Scientist: A lone tyrosine stands out on an acidic helix of our target, a YolD-like family protein from Bacillaceae.
Its sequence is: MQQDRGSIKWTSLMLPEHVDLLRNLWQEDKKTSKPILDPQEIEIINDQLIYAYKQQHSVALTVYKDHAVNDYIGTIIKLDKNTNHVSLQLNKYEEVTVNFKNIISISPK
The starting antibody Fv, numbered sequentially along each chain, is: VH: QVKLVQSGAEVKKPGASVKVSCKASGYKGKNLKIAWVRQAPGQGLEWIGEIKAEYGIANYAQKFQGRATMTADTSTSTVYMELSSLRSEDTAVYYCARLTTFNNIADVWGQGTTVTVSS VL: DIQMTQSPSSLSASVGDRVTITCQASQDIGIKLNWYQQKPGKAPKLLIYYARILKSGVPSRFSGSGSGTDYTFTISSLQPEDIATYYCQQNDSLPRTFGGGTKVEIK

The two are predicted to dock like this:
Amino acid sequence: MQQDRGSIKWTSLMLPEHVDLLRNLWQEDKKTSKPILDPQEIEIINDQLIYAYKQQHSVALTVYKDHAVNDYIGTIIKLDKNTNHVSLQLNKYEEVTVNFKNIISISPK
Amino acid sequence: QVKLVQSGAEVKKPGASVKVSCKASGYKGKNLKIAWVRQAPGQGLEWIGEIKAEYGIANYAQKFQGRATMTADTSTSTVYMELSSLRSEDTAVYYCARLTTFNNIADVWGQGTTVTVSS
Amino acid sequence: DIQMTQSPSSLSASVGDRVTITCQASQDIGIKLNWYQQKPGKAPKLLIYYARILKSGVPSRFSGSGSGTDYTFTISSLQPEDIATYYCQQNDSLPRTFGGGTKVEIK
């Protein structure tokens, strides 16, 4: 279905990025079930994880576990292929460790 | 492994329409997103638009607004791009590309479909 | 629409040479820039995304840098199989837009 809110001319003061944001939020509500990522998408996630670890820059990880989505922002301090775990330093006092299989998205911060 | 398989070459007369298909063979997800890009002979790449198959939501470059229509058949993981009112300058190779679910990275490309518009 | 200005439009270099291609966006796109390689008669192939991240399986002689509006693509040591046309593409805003391409040839 095409939602053409942009055709509501002068009465819409939404910038293009606001339209994209609202569209994304609406789609996030519909994606509360776990997305199925094919091996090629998982390879993209792995590339980003390795790059971010090597560069020690901050990332946002989106993790799906127990029917919940959690976002973690921090620096990757450990990539453990033997246990399939990723450890993220959130701040001075907090770390989180997540299973590789539960990571559905990674983005730079 | 996801592979994009496109329909075969087309020869059309000016004023006609063409409908190109793109099947995402091996795709198992619920968030198939496909971009369409064309390339006229000797020219660069031109983005036509993209579709979120499960929602039927498409976005088009202004140049194609009103002439391009993208649709999807989610039961077969196939998307379609129809271009109407064809002109000779629409002669090009038409590519589909799979966009990753969250980052919109075009990581898998179809083989291309040659569309020739001649009188 | 975001204009992507890519230069040069073509270049010739010898095997082993360092090749540099630039891309400039008409507005800030952050790091949301992709680089593609296209060989004659073939579909484009993604080499680099987020301006700097090399896709798995792509040789390490390829690299990318930049953020904001100015981006650079580099082949550290040109090989015969690198004869192709290279395109930048912004992935920040709809419509997505490509640079004009850079045709790379061997002298």

Colleague: The structures and binding effects here are all computed and would need experimental confirmation.

Scientist: The first trial combines heavy-chain Asn31Leu with light-chain Ser56Asn and Leu94Phe. Only Ser56 has steady contacts, hydrogen-bonding to target Glu43 and Asp47. What happens to binding?

Colleague: Predicted binding decreases. Asn56 keeps those bonds and Leu31 reaches target Leu25, but heavy-chain Arg98 stops packing against target Glu41. The cause is unclear.

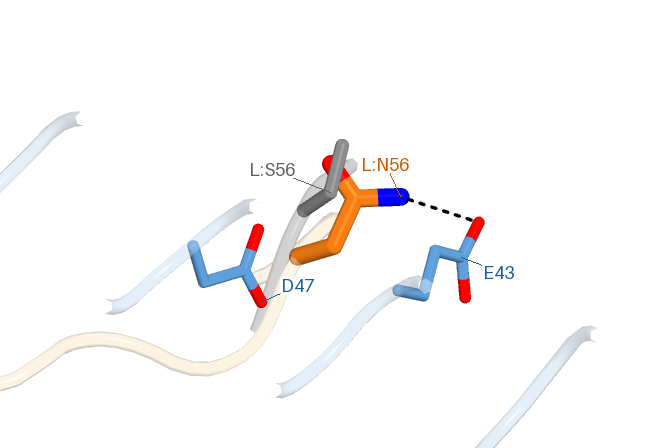
Light-chain Ser56Asn beside Glu43 and Asp47, with the old side chain gray, the new orange and target residues blue. Here and below, any dashes link polar atoms that lie close in one sampled model; the discussion ignores those that don't recur across predictions.

Scientist: What is expected from heavy-chain Lys52Arg and Arg98Tyr with light-chain Ser56Lys? Lys52 has no steady partner, while Arg98 salt-bridges target Asp38.

Colleague: Likely much impaired, with no reliable placement. Tyrosine cannot supply the charge for that bridge, which may contribute.

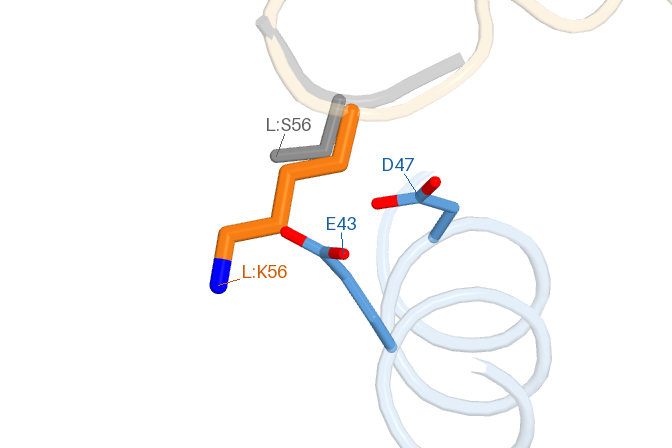
Light-chain Ser56Lys overlaid on the earlier pose, near target Glu43 and Asp47.

Scientist: Suppose we introduce heavy-chain Lys28Arg and light-chain Tyr49Ile. Lys28 grazes target Ile36; framework Tyr49 contacts target Gln48 and Ile44, bonding to the latter's backbone.

Colleague: Binding would likely improve, making this the parent sequence. Arg28 still only grazes, Ile49 retains Gln48, and heavy-chain Asp107 now meets Ile44. Removing the ring may let the helix settle differently.

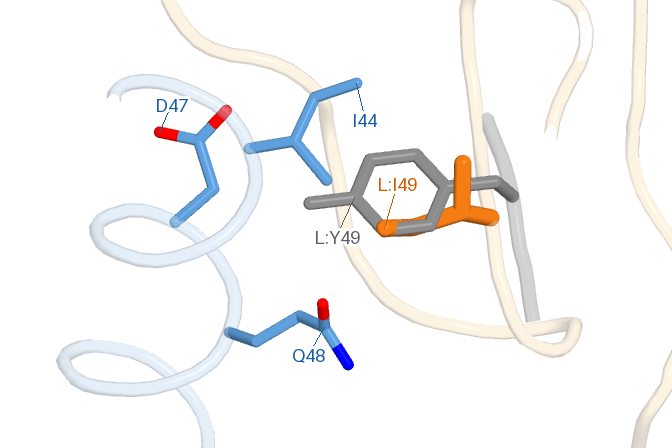
Light-chain Tyr49Ile beside target Ile44, Asp47 and Gln48.

Scientist: Tighter or looser after heavy-chain Arg98Lys and light-chain Arg52Tyr? Arg98 now bridges target Asp38 and Glu41; Arg52 lies against target Tyr51.

Colleague: Looser, in the model. Tyr52 keeps its partner, but Lys98 bridges only Asp38, and the binder shifts, bringing heavy-chain Asp107 near that acid. Arginine's broad tip probably spans two carboxylates better.

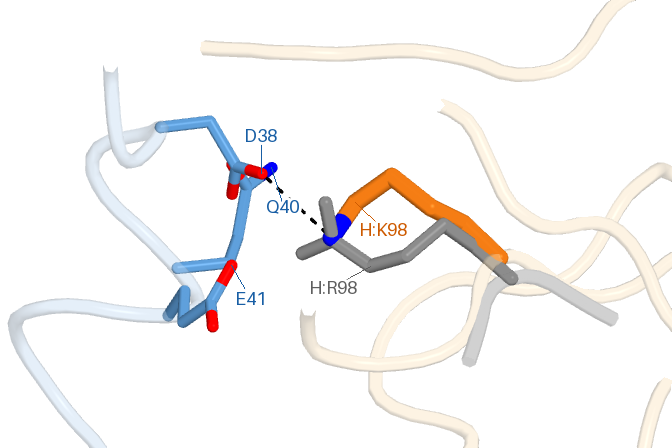
Heavy-chain Arg98Lys beside target Asp38, Gln40 and Glu41.

Scientist: How do heavy-chain Tyr27Arg and light-chain Leu54Tyr affect the favourability of binding? The old residues skim target Asp38 and Asp47, respectively.

Colleague: It is predicted to drop sharply. Arg27 bridges target Asp38 and Glu41, Tyr54 still skims, and light-chain Lys55 loses its bridge to target Glu43. Extra salt bridges guarantee nothing.

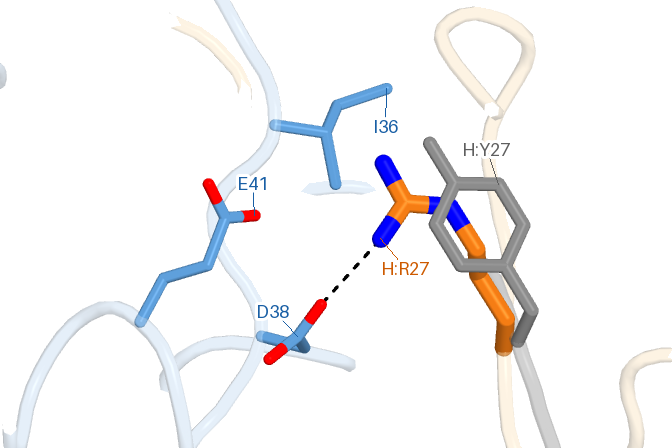
Heavy-chain Tyr27Arg near target Asp38 and Glu41, with the old binder overlaid on the new pose.

Scientist: Take heavy-chain Ile57Val and Asp107Asn with light-chain Arg52Gln. Ile57 lacks steady contacts, Asp107 touches target Ile44, and Arg52 touches target Tyr51. What happens?

Colleague: Predicted binding increases, and all three join the parent sequence. In a shifted pose, Asn107 hydrogen-bonds to target Gln40's backbone and Gln52 to Tyr51. Shedding a negative charge beside an acidic helix plausibly helps.

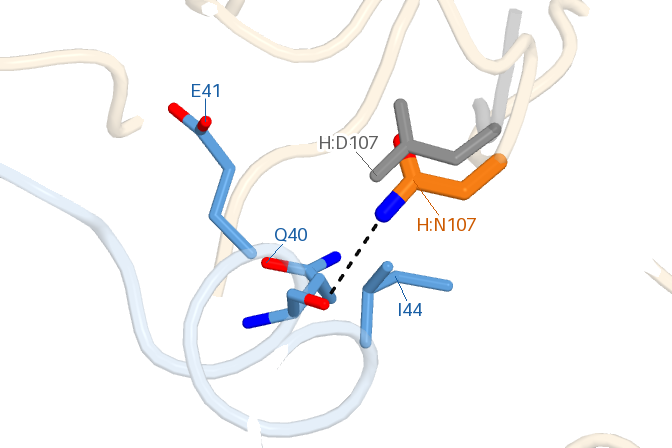
Heavy-chain Asp107Asn beside target Gln40, Glu41 and Ile44.

Scientist: What is the outlook for heavy-chain Thr100Ile and light-chain Ser56Pro? Thr100 rests against target Glu41; Ser56 bonds through its backbone to target Asp47.

Colleague: Likely far weaker, and the model cannot place the binder confidently. Proline has no backbone NH to donate, which could break that bond.

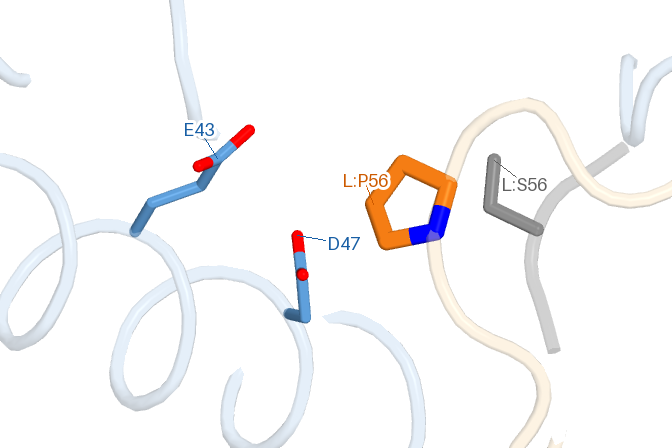
Light-chain Ser56Pro beside target Glu43 and Asp47.

Scientist: Suppose we make heavy-chain Asn107Trp with light-chain Gln52Tyr and Ile53Ser. Besides the two amides' hydrogen bonds, that involves Ile53's packing against target Asp47, Gln48 and Tyr51.

Colleague: Binding would probably weaken greatly, and no trustworthy pose emerges. Tryptophan may crowd the helix, while serine offers little nonpolar surface.

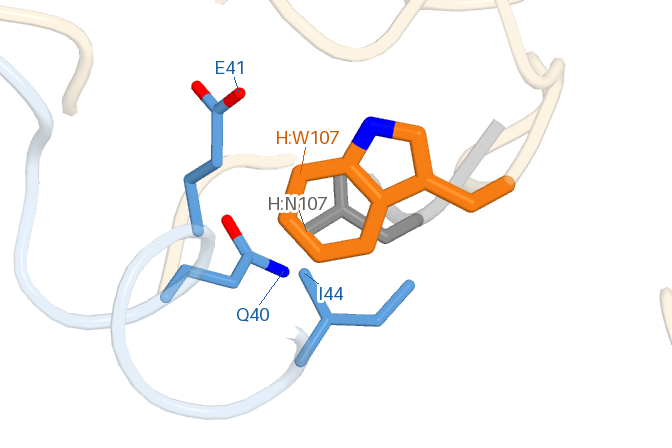
Heavy-chain Asn107Trp beside target Gln40, Glu41 and Ile44.

Scientist: Tighter or looser with heavy-chain Ile105Tyr and light-chain Ser56Tyr? Ile105 touches target Ile44, and Ser56 touches target Glu43 and Asp47.

Colleague: Looser, by prediction. Both tyrosines keep those contacts, but the binder moves, perhaps to accommodate the rings.

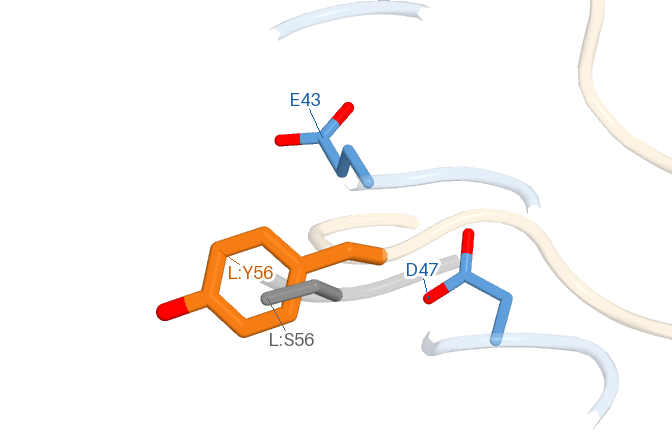
Light-chain Ser56Tyr beside target Glu43 and Asp47.

Scientist: How favourable is binding with heavy-chain Phe102Leu and light-chain Ser56Arg? Phe102 lies against target Pro35, Ile104 and Ser105; Ser56 meets its two acids.

Colleague: Much less, as computed. The pose shifts and Leu102 trades Pro35 for target Leu22. Arg56 forms no salt bridge, so its bulk may bring little return.

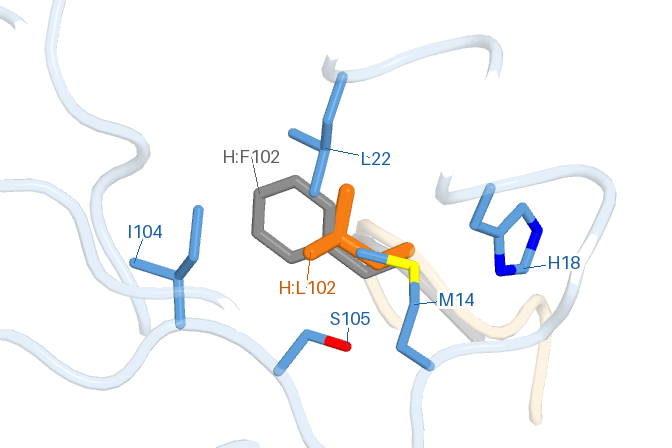
Heavy-chain Phe102Leu near target Leu22, Ile104 and Ser105, with the old binder overlaid on the new pose.

Scientist: What happens with heavy-chain Gly29Pro and light-chain Tyr50Phe? Gly29 brushes target Ile36; Tyr50 leans on target Gln48 and Pro108.

Colleague: Predicted binding decreases. Phe50 keeps both partners, but the binder shifts and light-chain Ile49 leaves Gln48. Pro29, without steady contacts, may constrain its loop.

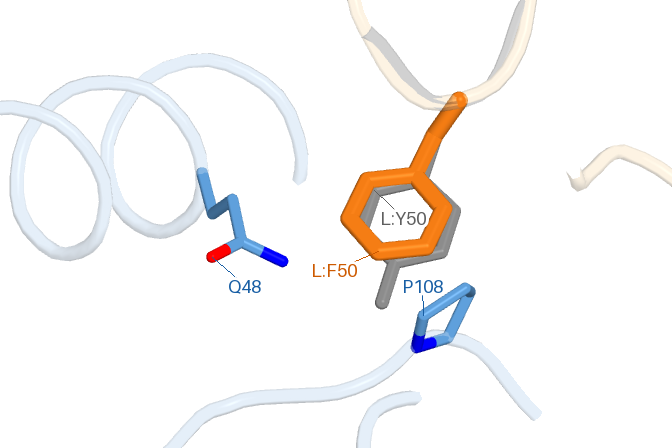
Light-chain Tyr50Phe near target Gln48 and Pro108, with the old binder overlaid on the new pose.

Scientist: What is expected from heavy-chain Gly29Asp and Arg98Ile, replacing that light touch and the bridge to target Asp38?

Colleague: Likely severely impaired, with no dependable pose. Losing a positive charge and adding a negative one probably suits this acidic surface poorly.

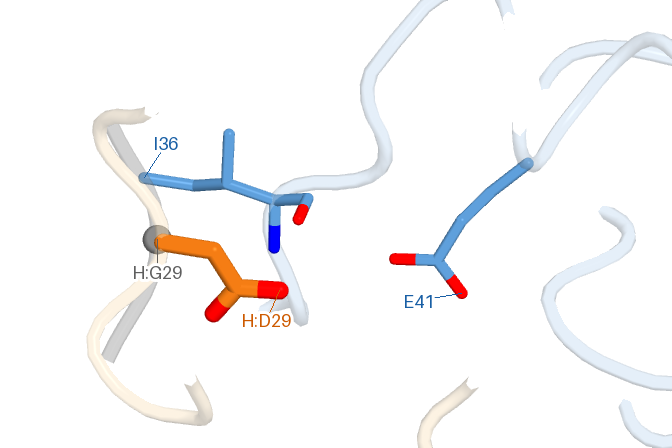
Heavy-chain Gly29Asp overlaid on the earlier pose, near target Ile36 and Glu41.

Scientist: Suppose we introduce heavy-chain Tyr55Lys and Phe102Gly. Tyr55 has no steady partner; Phe102 covers target Pro35, Ile104 and Ser105.

Colleague: Binding would likely improve, and both enter the parent sequence. Lys55 finds no partner and Gly102 only grazes target Glu41 and Ser105, so these contacts don't explain it. Loop flexibility or added positive charge might.

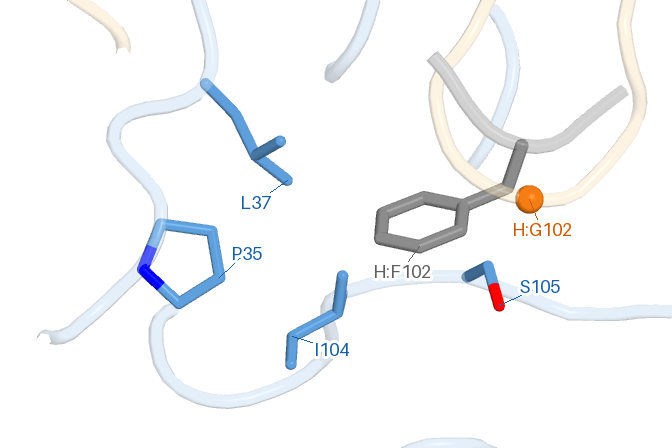
Heavy-chain Phe102Gly beside target Pro35, Ile104 and Ser105.

Scientist: Tighter or looser after heavy-chain Arg98Gln and Asn107Ser with light-chain Leu54Asp? Arg98 bridges two target acids, Asn107 holds target Gln40 and Ile44, and Leu54 skims target Asp47.

Colleague: Much looser, in the model. Gln98 manages just a hydrogen bond to target Asp38, Ser107 loses Gln40, and Asp54 sits near another acid. Each could cost something.

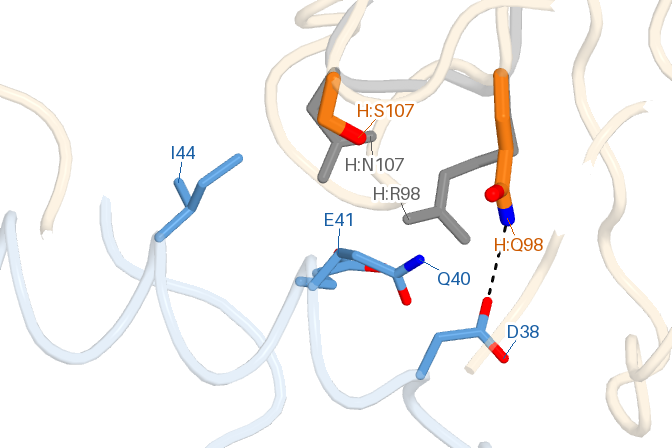
Heavy-chain Arg98Gln and Asn107Ser beside target Asp38, Gln40, Glu41 and Ile44.

Scientist: How do heavy-chain Gly29Ile and light-chain Ser56Arg affect favourability? Gly29 still brushes target Ile36, and Ser56 meets target Glu43 and Asp47.

Colleague: The computed value falls steeply. Ile29 finds no partner, Arg56 loses Glu43, and heavy-chain Asn103 loses its bond to target Gln48. Both positions may prefer small residues.

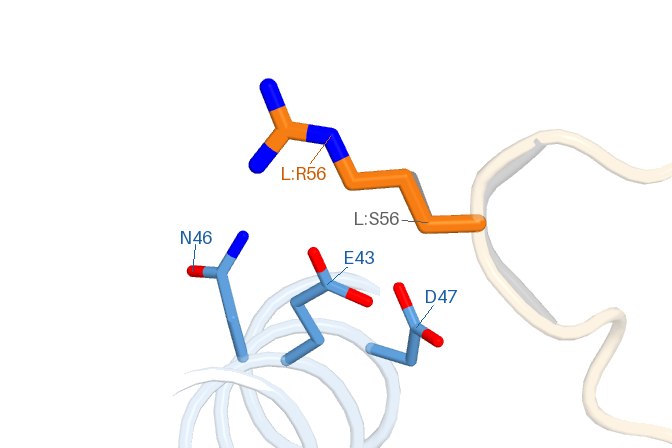
Light-chain Ser56Arg beside target Glu43, Asn46 and Asp47.

Scientist: What happens with light-chain Tyr50Gly and Ile53Leu? Tyr50 spans target Gln48 and Pro108; Ile53 touches target Asp47, Gln48 and Tyr51.

Colleague: Predicted binding decreases. Leu53 keeps its partners, but Gly50 loses both, and light-chain Gln52 stops packing against Tyr51. The missing ring is the likelier cause.

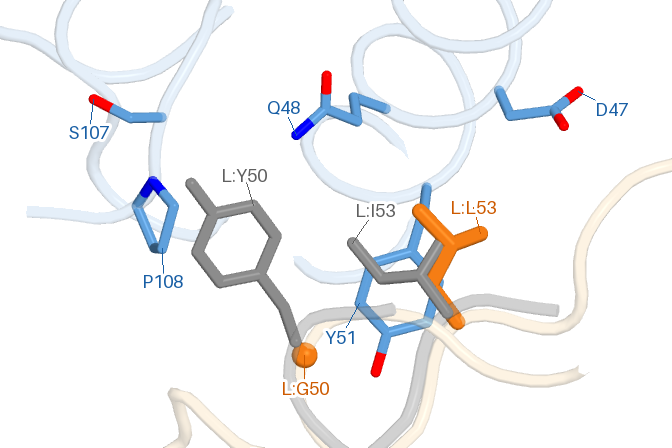
Light-chain Tyr50Gly and Ile53Leu beside target Gln48, Tyr51 and Pro108.

Scientist: What is expected from heavy-chain Thr101Arg with light-chain Tyr50Phe and Asp92Tyr? Thr101 bonds twice to target Glu41, Tyr50 sits as before, and Asp92 lacks steady contacts.

Colleague: Likely comparable to the parent sequence, which stays. Arg101 keeps the backbone bond and reaches target Pro35 and Ile104, perhaps offsetting the lost side-chain bond. Phe50 packs like tyrosine.

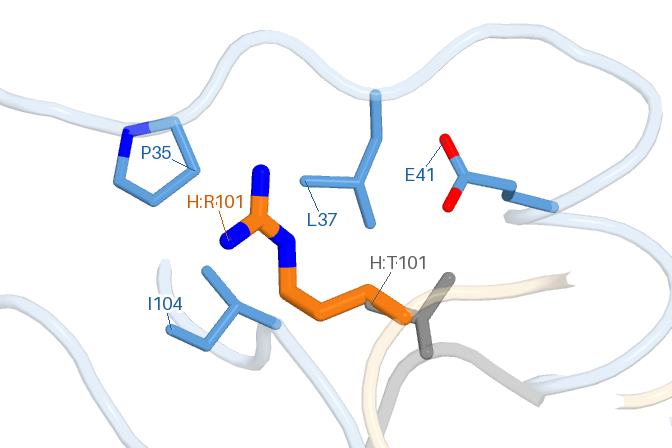
Heavy-chain Thr101Arg beside target Pro35, Glu41 and Ile104.

Scientist: Suppose we make only heavy-chain Thr101Arg and light-chain Asp92Tyr, from those same starting contacts.

Colleague: Probably little change in binding, with Arg101 making the same exchange. The comparison suggests light-chain Tyr50's hydroxyl is dispensable, and points toward heavy-chain Gly29Pro in that earlier pairing.

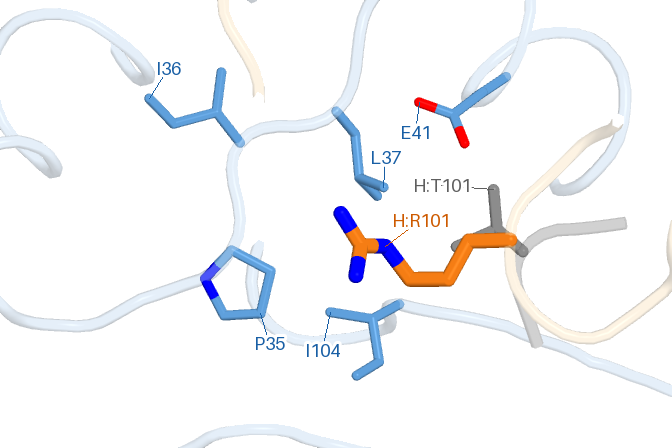
Heavy-chain Thr101Arg beside target Pro35, Leu37, Glu41 and Ile104.

Scientist: Which design comes out best?

Colleague: The one carrying heavy-chain Lys28Arg, Tyr55Lys, Ile57Val, Phe102Gly and Asp107Asn with light-chain Tyr49Ile and Arg52Gln. It is predicted to bind far better than the start, with a confidently modelled interface.
Its sequence is: VH: QVKLVQSGAEVKKPGASVKVSCKASGYRGKNLKIAWVRQAPGQGLEWIGEIKAEKGVANYAQKFQGRATMTADTSTSTVYMELSSLRSEDTAVYYCARLTTGNNIANVWGQGTTVTVSS VL: DIQMTQSPSSLSASVGDRVTITCQASQDIGIKLNWYQQKPGKAPKLLIIYAQILKSGVPSRFSGSGSGTDYTFTISSLQPEDIATYYCQQNDSLPRTFGGGTKVEIK

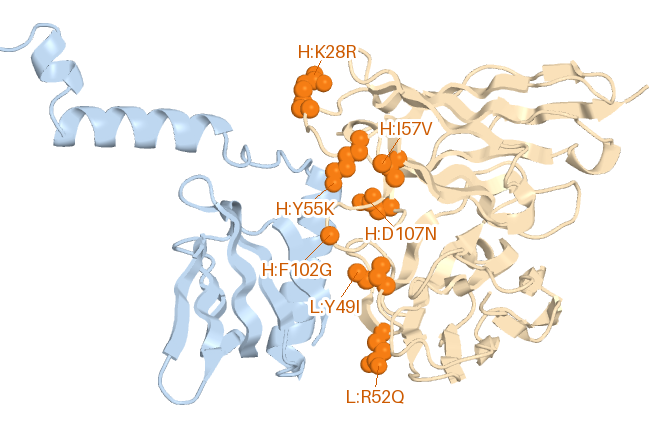
The final complex, with the target pale blue, the binder pale orange and changed side chains as orange spheres.

Scientist: So what does this target want?

Colleague: Most mutations came in groups, so individual credit is tentative. On the heavy chain, the predictions favor Arg98 bridging target Asp38 and Glu41, a backbone bond from position 101 to Glu41, and neutral Asn107 against target Gln40 and Ile44. Position 102 needs no ring.

On the light chain, they favor Ile49 against target Gln48, an aromatic at 50 spanning Gln48 and Pro108, Gln52 and an aliphatic 53 against target Tyr51, and Lys55 and small Ser56 facing target Glu43 and Asp47.

They argue against adding acids near this helix, and against replacing heavy-chain Arg98, heavy-chain Gly29 or light-chain Ser56, since every trial that did so lowers predicted binding.